# Shaping an antibody against a HigA antidote protein

A methionine sits beside a proline at the end of a helix, marking our site on the target, an addiction module antidote protein of the HigA family. The binder is an antibody Fv. Every structure and binding effect here is predicted by computation, and none is measured.

Target sequence: MKKKLHPVHPGEVLWEEFLKPMGISQNRLAVNIGVPPRRINEIVLGKRGITADTALRLAKFFGASAEFWLGLQSQYDLDVTAEELGERLEQEVRAYANAV

Starting design: VH: EVKLHQSGAELVNPGASVKISCKAPGYTYPLYAIEWVKQRPGHGLEWIGEILFGYGKANYNEKFKDKATFTADTSSNTAYMQLSSLTSDDSAVYYCAKGGYGYWGQGTTVTVSS VL: DIELTQSPSSMYASLGERVTITCKASQDIYNDINWFQQKPGKSPKTLIYHASILEDGVPSRFSGSGSGQDYSLIISSLEFEDMGIYYCLQGINLPQTFGGGTKLELK

Binder residues are labelled VH or VL and numbered sequentially along each chain. Residues without a chain label belong to the target.

At the start, VH Leu31, VH Tyr32 and VH Ala33 rest against Phe18, Pro21 and Met22, respectively. VH Glu50 forms a salt bridge with Arg28, while the VL loops meet Ser25, Asn27, Arg28, Val31, Asn32 and Pro37. Each step modifies the current lead, the best design so far, and is compared with it.

## Step 1: VH Gly99 to Ser and VL His50 to Phe

Q: VH Gly99 in CDR-H3 grazes Met22 and Gly23, and VL His50 in CDR-L2 brushes Ser25. What happens with serine and phenylalanine in their places?

A: The variant ranks lower and is set aside. It has no reliable modelled pose, so contacts cannot explain the loss, and neither substitution can be singled out.

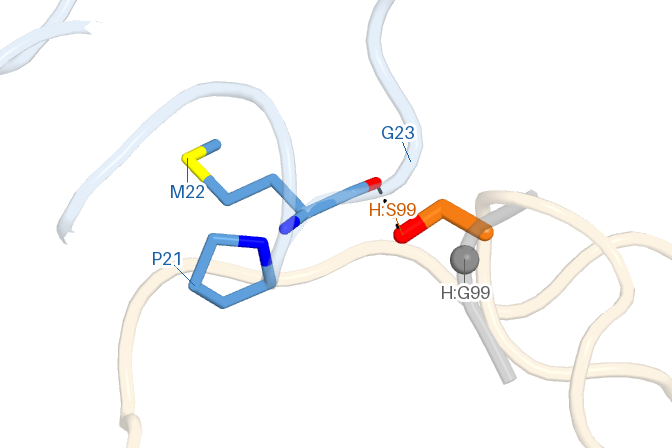
VH Gly99 to Ser, with the old residue in gray, the new in orange, and target Pro21, Met22 and Gly23 in blue. Throughout, dashed lines are the polar contacts of just the one model drawn; the text counts only contacts that most of the models share.

## Step 2: VL Gln96 to Leu

Q: VL Gln96 in CDR-L3 just reaches Arg28. How does nonpolar leucine compare?

A: Predicted binding is improved, and this becomes the current lead. Leucine touches Arg28 just as lightly, leaving the gain unexplained by target contacts.

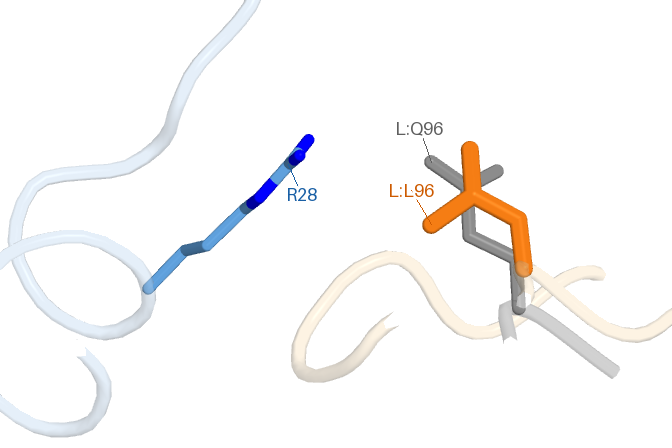
VL Gln96 to Leu, shown with target Arg28.

## Step 3: VL Gly91 to Tyr

Q: In the current lead, VL Gly91 of CDR-L3 makes only faint contact with Arg28. What does tyrosine do here?

A: It ranks far lower, so glycine stays. No dependable pose emerges, but the large ring may need more room than this position offers.

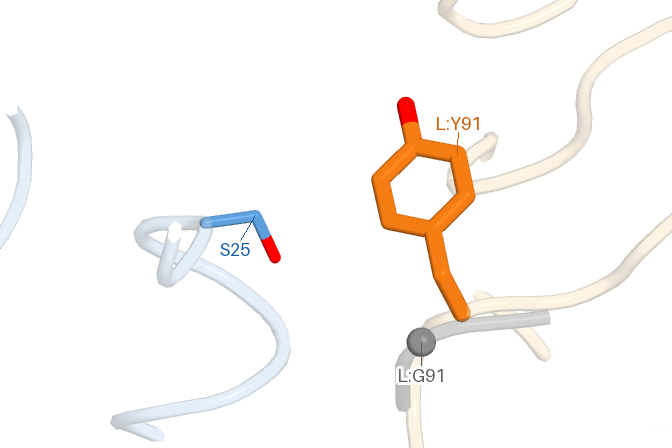
VL Gly91 to Tyr, shown with target Ser25.

## Step 4: VH Gly100 to Ser and VL Asp32 to Glu

Q: VH Gly100 in CDR-H3 skims Met22 and Gly23, while VL Asp32 in CDR-L1 hydrogen-bonds to Ser25. What if they become serine and glutamate?

A: Predicted binding is sharply reduced, and both substitutions are dropped. The pose is uncertain. The longer acid could misalign the Ser25 bond, or serine could crowd its loop.

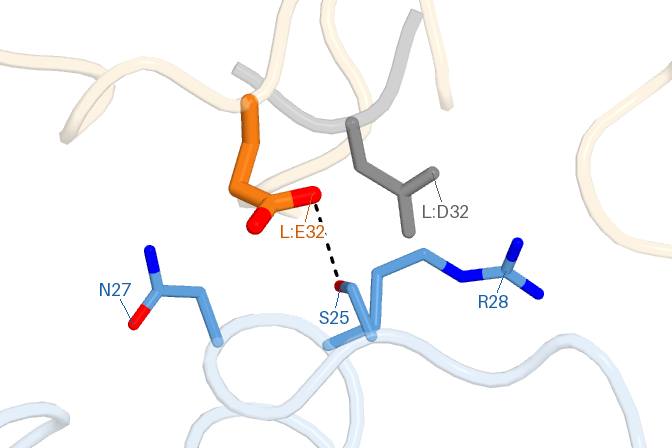
VL Asp32 to Glu, with target Ser25, Asn27 and Arg28.

## Step 5: VH Ala33 to Leu and VL Tyr30 to Ser

Q: VH Ala33 in CDR-H1 sits against Met22. VL Tyr30 in CDR-L1 covers Asn27 and Val31, and its backbone hydrogen-bonds to Asn27. How do leucine and serine fare?

A: The pair is far inferior by the score and is discarded. Without a trustworthy pose, crowding at Met22 and loss of the aromatic cover are both only possibilities.

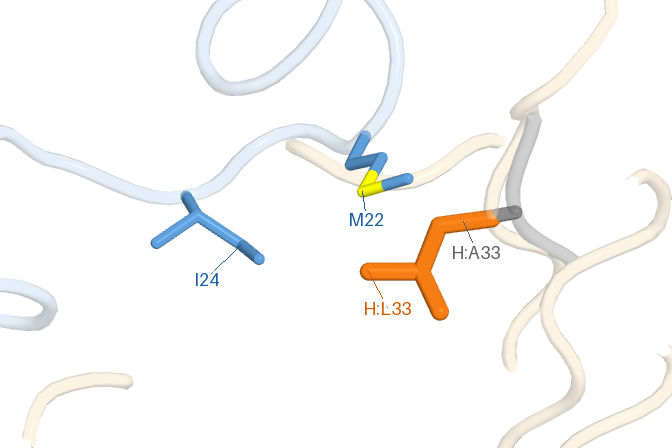
VH Ala33 to Leu, overlaid on the earlier pose, with target Met22 and Ile24.

## Step 6: VH Lys57 to Gln and VL Ile92 to Tyr

Q: VH Lys57 in CDR-H2 brushes Phe61. VL Ile92 in CDR-L3 nestles against Asn27, Arg28 and Val31, with its backbone hydrogen-bonded to Asn32. What follows from glutamine and tyrosine, respectively?

A: This design ranks far lower, and the current lead stands. The binder cannot be placed with confidence. Tyrosine may overfill the isoleucine's space, though its effect is not isolated.

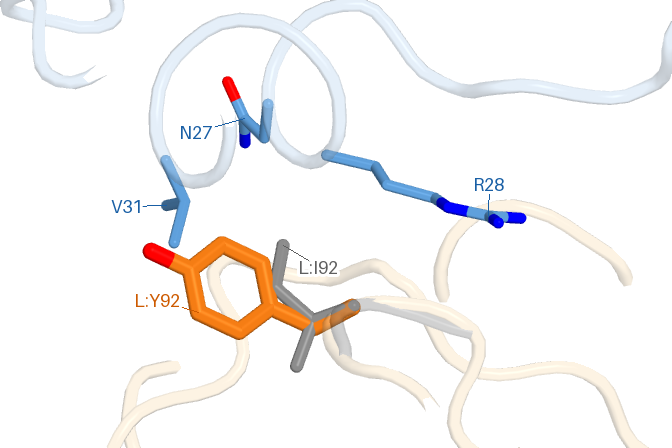
VL Ile92 to Tyr, overlaid on the earlier pose, with target Asn27, Arg28 and Val31.

## Step 7: VH Lys57 to Tyr

Q: Suppose VH Lys57, with its light touch on Phe61, alone becomes tyrosine. What is the result?

A: Predicted binding is greatly reduced, so lysine remains. No clear pose results. Despite its aromatic neighbour, this position may prefer a flexible, positively charged side chain.

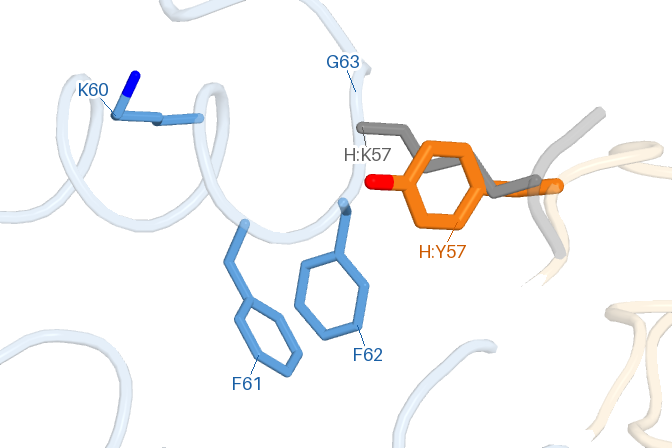
VH Lys57 to Tyr, overlaid on the earlier pose, with target Lys60, Phe61, Phe62 and Gly63.

## Step 8: VL Asn93 to Lys

Q: VL Asn93 in CDR-L3 grazes Val31 and Asn32. How does a longer, charged lysine compare?

A: By the score it is far inferior, and asparagine is retained. The pose is unresolved, so a poor fit of length or charge is only a guess.

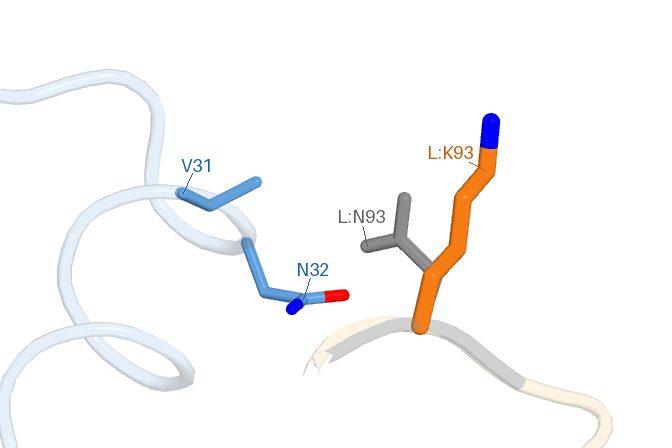
VL Asn93 to Lys, overlaid on the earlier pose, with target Val31 and Asn32.

## Step 9: VH Leu31 to Asn and VH Leu52 to Val

Q: In the current lead, neither VH Leu31 in CDR-H1 nor VH Leu52 in CDR-H2 touches the target consistently. What happens with asparagine and valine?

A: The pair ranks higher and is carried forward. VH Asn31 hydrogen-bonds to the Glu17 backbone, and both new residues lie against Met22. VH Ala33 also gains a backbone-to-backbone hydrogen bond with Pro21. These more compact side chains may let VH settle around the helix end, but the credit belongs to the pair.

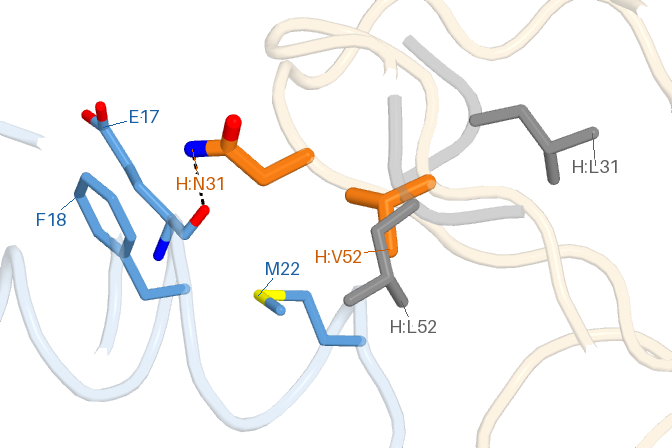
VH Leu31 to Asn and VH Leu52 to Val, with the old binder overlaid on the new pose beside target Glu17, Phe18 and Met22.

## Step 10: VH Lys57 to Arg

Q: VH Lys57 now has no persistent target contact. What does arginine, with the same charge, change?

A: Predicted binding is improved, and arginine joins the current lead. It hydrogen-bonds to the backbones of Phe61 and Phe62, while VL Asn93 gains a hydrogen bond to Asn32. Arginine's long reach and broad guanidinium group probably suit the carbonyls at this helix end better than lysine or tyrosine does.

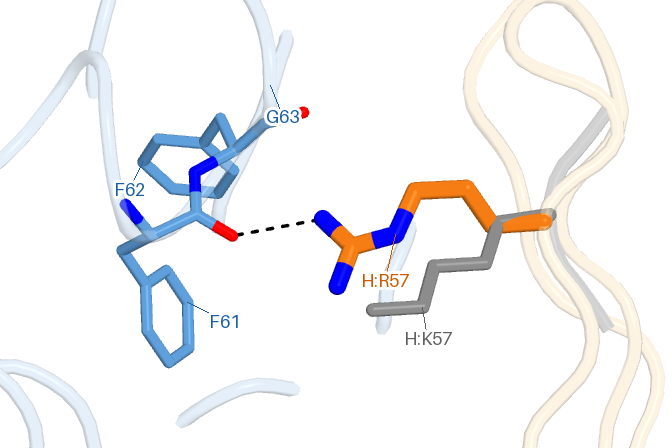
VH Lys57 to Arg, with target Phe61, Phe62 and Gly63.

## Step 11: VH Gly100 to Leu

Q: VH Gly100 makes slight contact with Gly23. What if it becomes leucine?

A: The design ranks lower, and glycine is kept. Leucine finds no lasting partner on the target. VH Asn31 gains packing with Met22 and VL His50 with Ser25, but VH Tyr32 loses Pro21 and VH Tyr55 loses Phe18. The added bulk seems to disturb the surrounding fit.

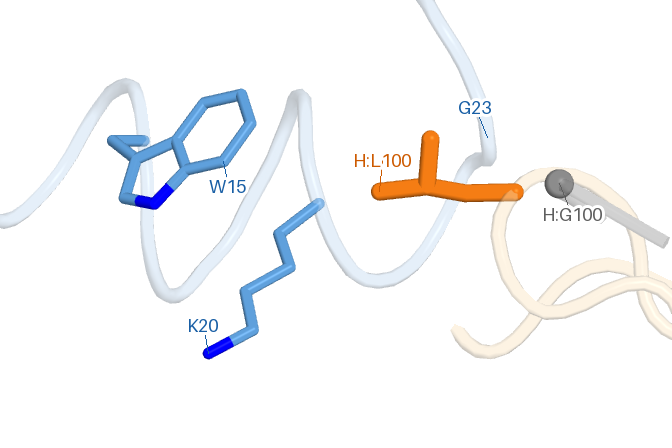
VH Gly100 to Leu, with target Trp15, Lys20 and Gly23.

## Step 12: VH Asn31 to Gln and VH Tyr55 to Ile

Q: VH Asn31 hydrogen-bonds to the Glu17 backbone, and VH Tyr55 in CDR-H2 leans on Phe18 and Met22. How do glutamine and isoleucine perform?

A: They are inferior by the score and are not kept. VH Gln31 lies against Phe18 and Met22 without the hydrogen bond, VH Ile55 merely brushes Phe62, and VH Tyr29 loses its packing with Glu16. The missing bond, the missing ring or both could be responsible.

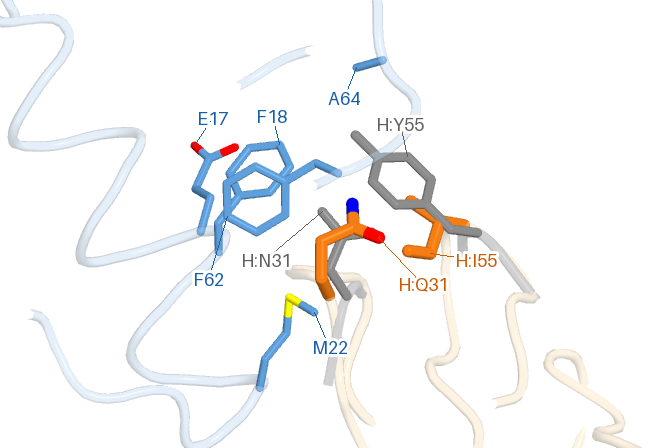
VH Asn31 to Gln and VH Tyr55 to Ile, with target Glu17, Phe18, Met22, Phe62 and Ala64.

## Step 13: VL Asp32 to Ser

Q: VL Asp32 hydrogen-bonds to Ser25. What happens when serine takes its place?

A: Predicted binding is strongly reduced, so aspartate stays. Serine still bonds to Ser25, VH Asn31 gains packing with Phe18 and Met22, and VL His50 with Ser25. However, VH Tyr29, VH Tyr32 and VH Tyr55 lose their packing with Glu16, Pro21 and Phe18, respectively. The hydrogen bond alone appears insufficient. A short acid near Arg28 may matter, which would also fit the glutamate result in step 4.

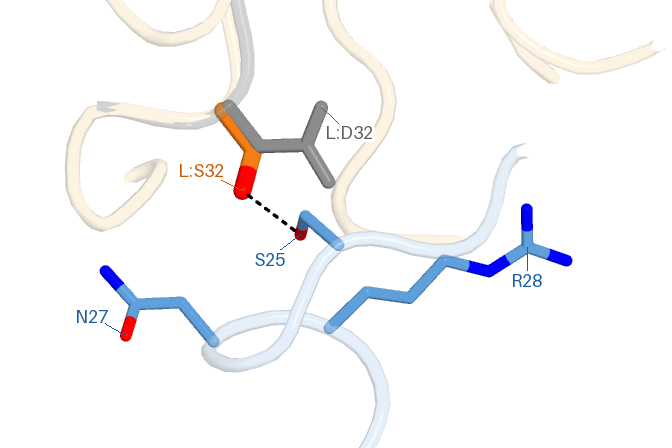
VL Asp32 to Ser, with target Ser25, Asn27 and Arg28.

## Step 14: VL Tyr30 to Arg

Q: VL Tyr30 rests on Asn27 and Val31 and bonds to Asn27 through its backbone. How does arginine fare here?

A: It ranks far lower and is rejected. Arginine keeps the Asn27 contacts but loses Val31, and the binder shifts. VL Leu94 now meets Arg28, while VL Ile92 and VL Asn93 lose their hydrogen bonds to Asn32. The ring on Val31 probably helps position VL, a reading consistent with step 5.

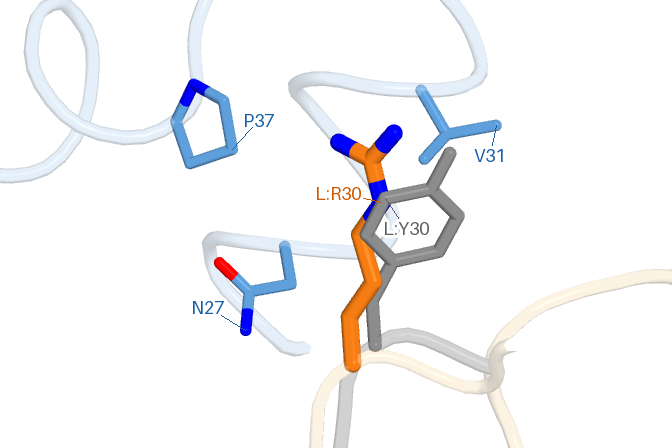
VL Tyr30 to Arg, with target Asn27, Val31 and Pro37.

## Step 15: VH Tyr32 to Leu and VL Gly91 to Ser

Q: VH Tyr32 in CDR-H1 lies against Pro21, and VL Gly91 grazes Arg28. What do leucine and serine do together?

A: The result is superior by the score and becomes the current lead. VH Leu32 only skims Pro21, while the VL Ser91 backbone hydrogen-bonds to Arg28. VH Lys98 gains a bond to the Lys20 backbone, VH Asn31 packs against Met22, and VL His50 against Ser25. These gains apparently outweigh losing the VH Glu50 salt bridge to Arg28 and VH Tyr29's packing with Glu16 and Glu17. Serine may fit where step 3's tyrosine does not, although neither substitution is tested alone.

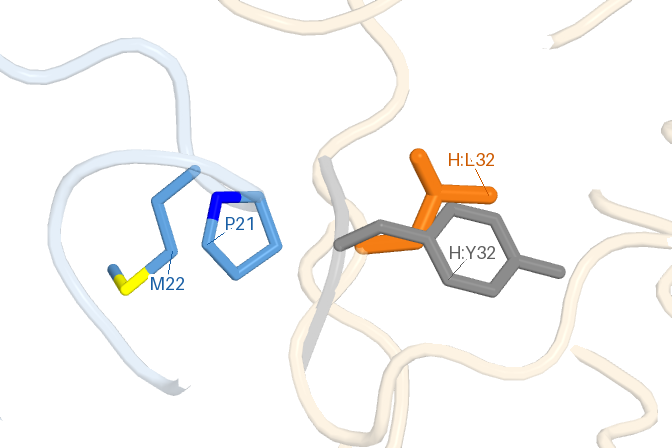
VH Tyr32 to Leu, with target Pro21 and Met22.

## Step 16: VH Gly100 to Asn

Q: VH Gly100 lightly touches Met22 and Gly23. What comes of a polar asparagine here?

A: Predicted binding is reduced, and the current lead stands. Asparagine only brushes Gly23, and VH Lys98 loses its bond to Lys20. Since leucine and the serine-containing pair also rank lower, this loop may need glycine's small size or flexibility.

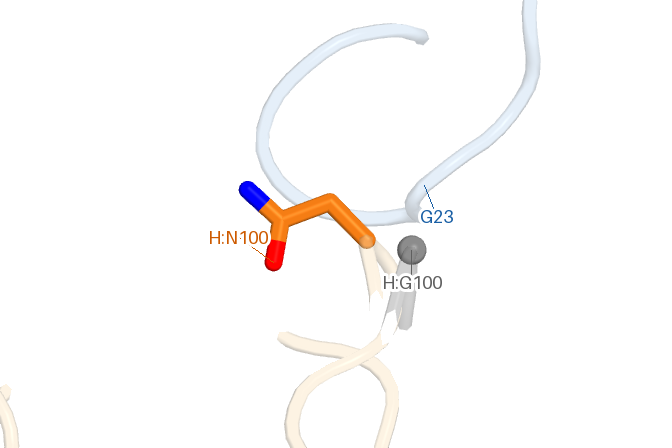
VH Gly100 to Asn, shown with target Gly23.

## The resulting design

The best design comes from step 15. It ranks far higher than the start, and its interface is predicted with confidence. It carries VH Leu31 to Asn, VH Tyr32 to Leu, VH Leu52 to Val, VH Lys57 to Arg, VL Gly91 to Ser and VL Gln96 to Leu.

Final sequence: VH: EVKLHQSGAELVNPGASVKISCKAPGYTYPNLAIEWVKQRPGHGLEWIGEIVFGYGRANYNEKFKDKATFTADTSSNTAYMQLSSLTSDDSAVYYCAKGGYGYWGQGTTVTVSS VL: DIELTQSPSSMYASLGERVTITCKASQDIYNDINWFQQKPGKSPKTLIYHASILEDGVPSRFSGSGSGQDYSLIISSLEFEDMGIYYCLQSINLPLTFGGGTKLELK

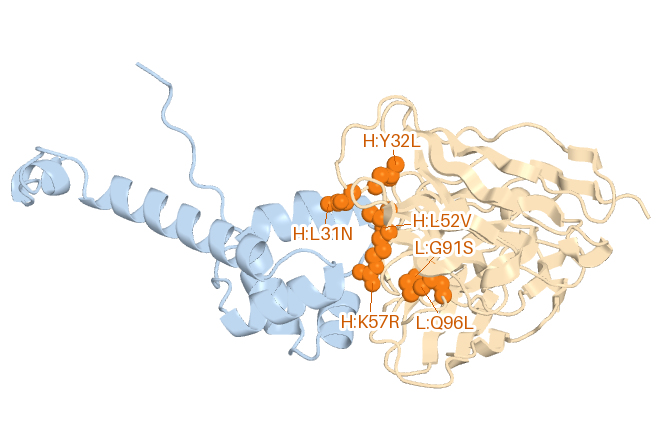
The final complex, with the target pale blue, the binder pale orange, and side chains that differ from the start as orange spheres.

## What this target wants

On VH, the predictions favor compact side chains around Met22, supplied by VH Asn31, VH Ala33 and VH Val52. They also favor hydrogen bonds to the target's backbone: VH Asn31 to Glu17, VH Lys98 to Lys20, VH Ala33 to Pro21 and VH Arg57 to Phe61.

On VL, they favor the ring of VL Tyr30 on Val31, the short acid of VL Asp32 at Ser25, and the branched VL Ile92 against Arg28 and Val31. Small VL Ser91 and the amide of VL Asn93 accompany hydrogen bonds to Arg28 and Asn32. VL Leu96 is also preferred, for reasons the contacts leave open.

The predictions discourage replacing VH Gly100, putting tyrosine at VH position 57 or VL position 91, and placing long cationic side chains at VL positions 30 or 93. They also caution against judging a substitution by one preserved hydrogen bond, since the fit around that bond can still change.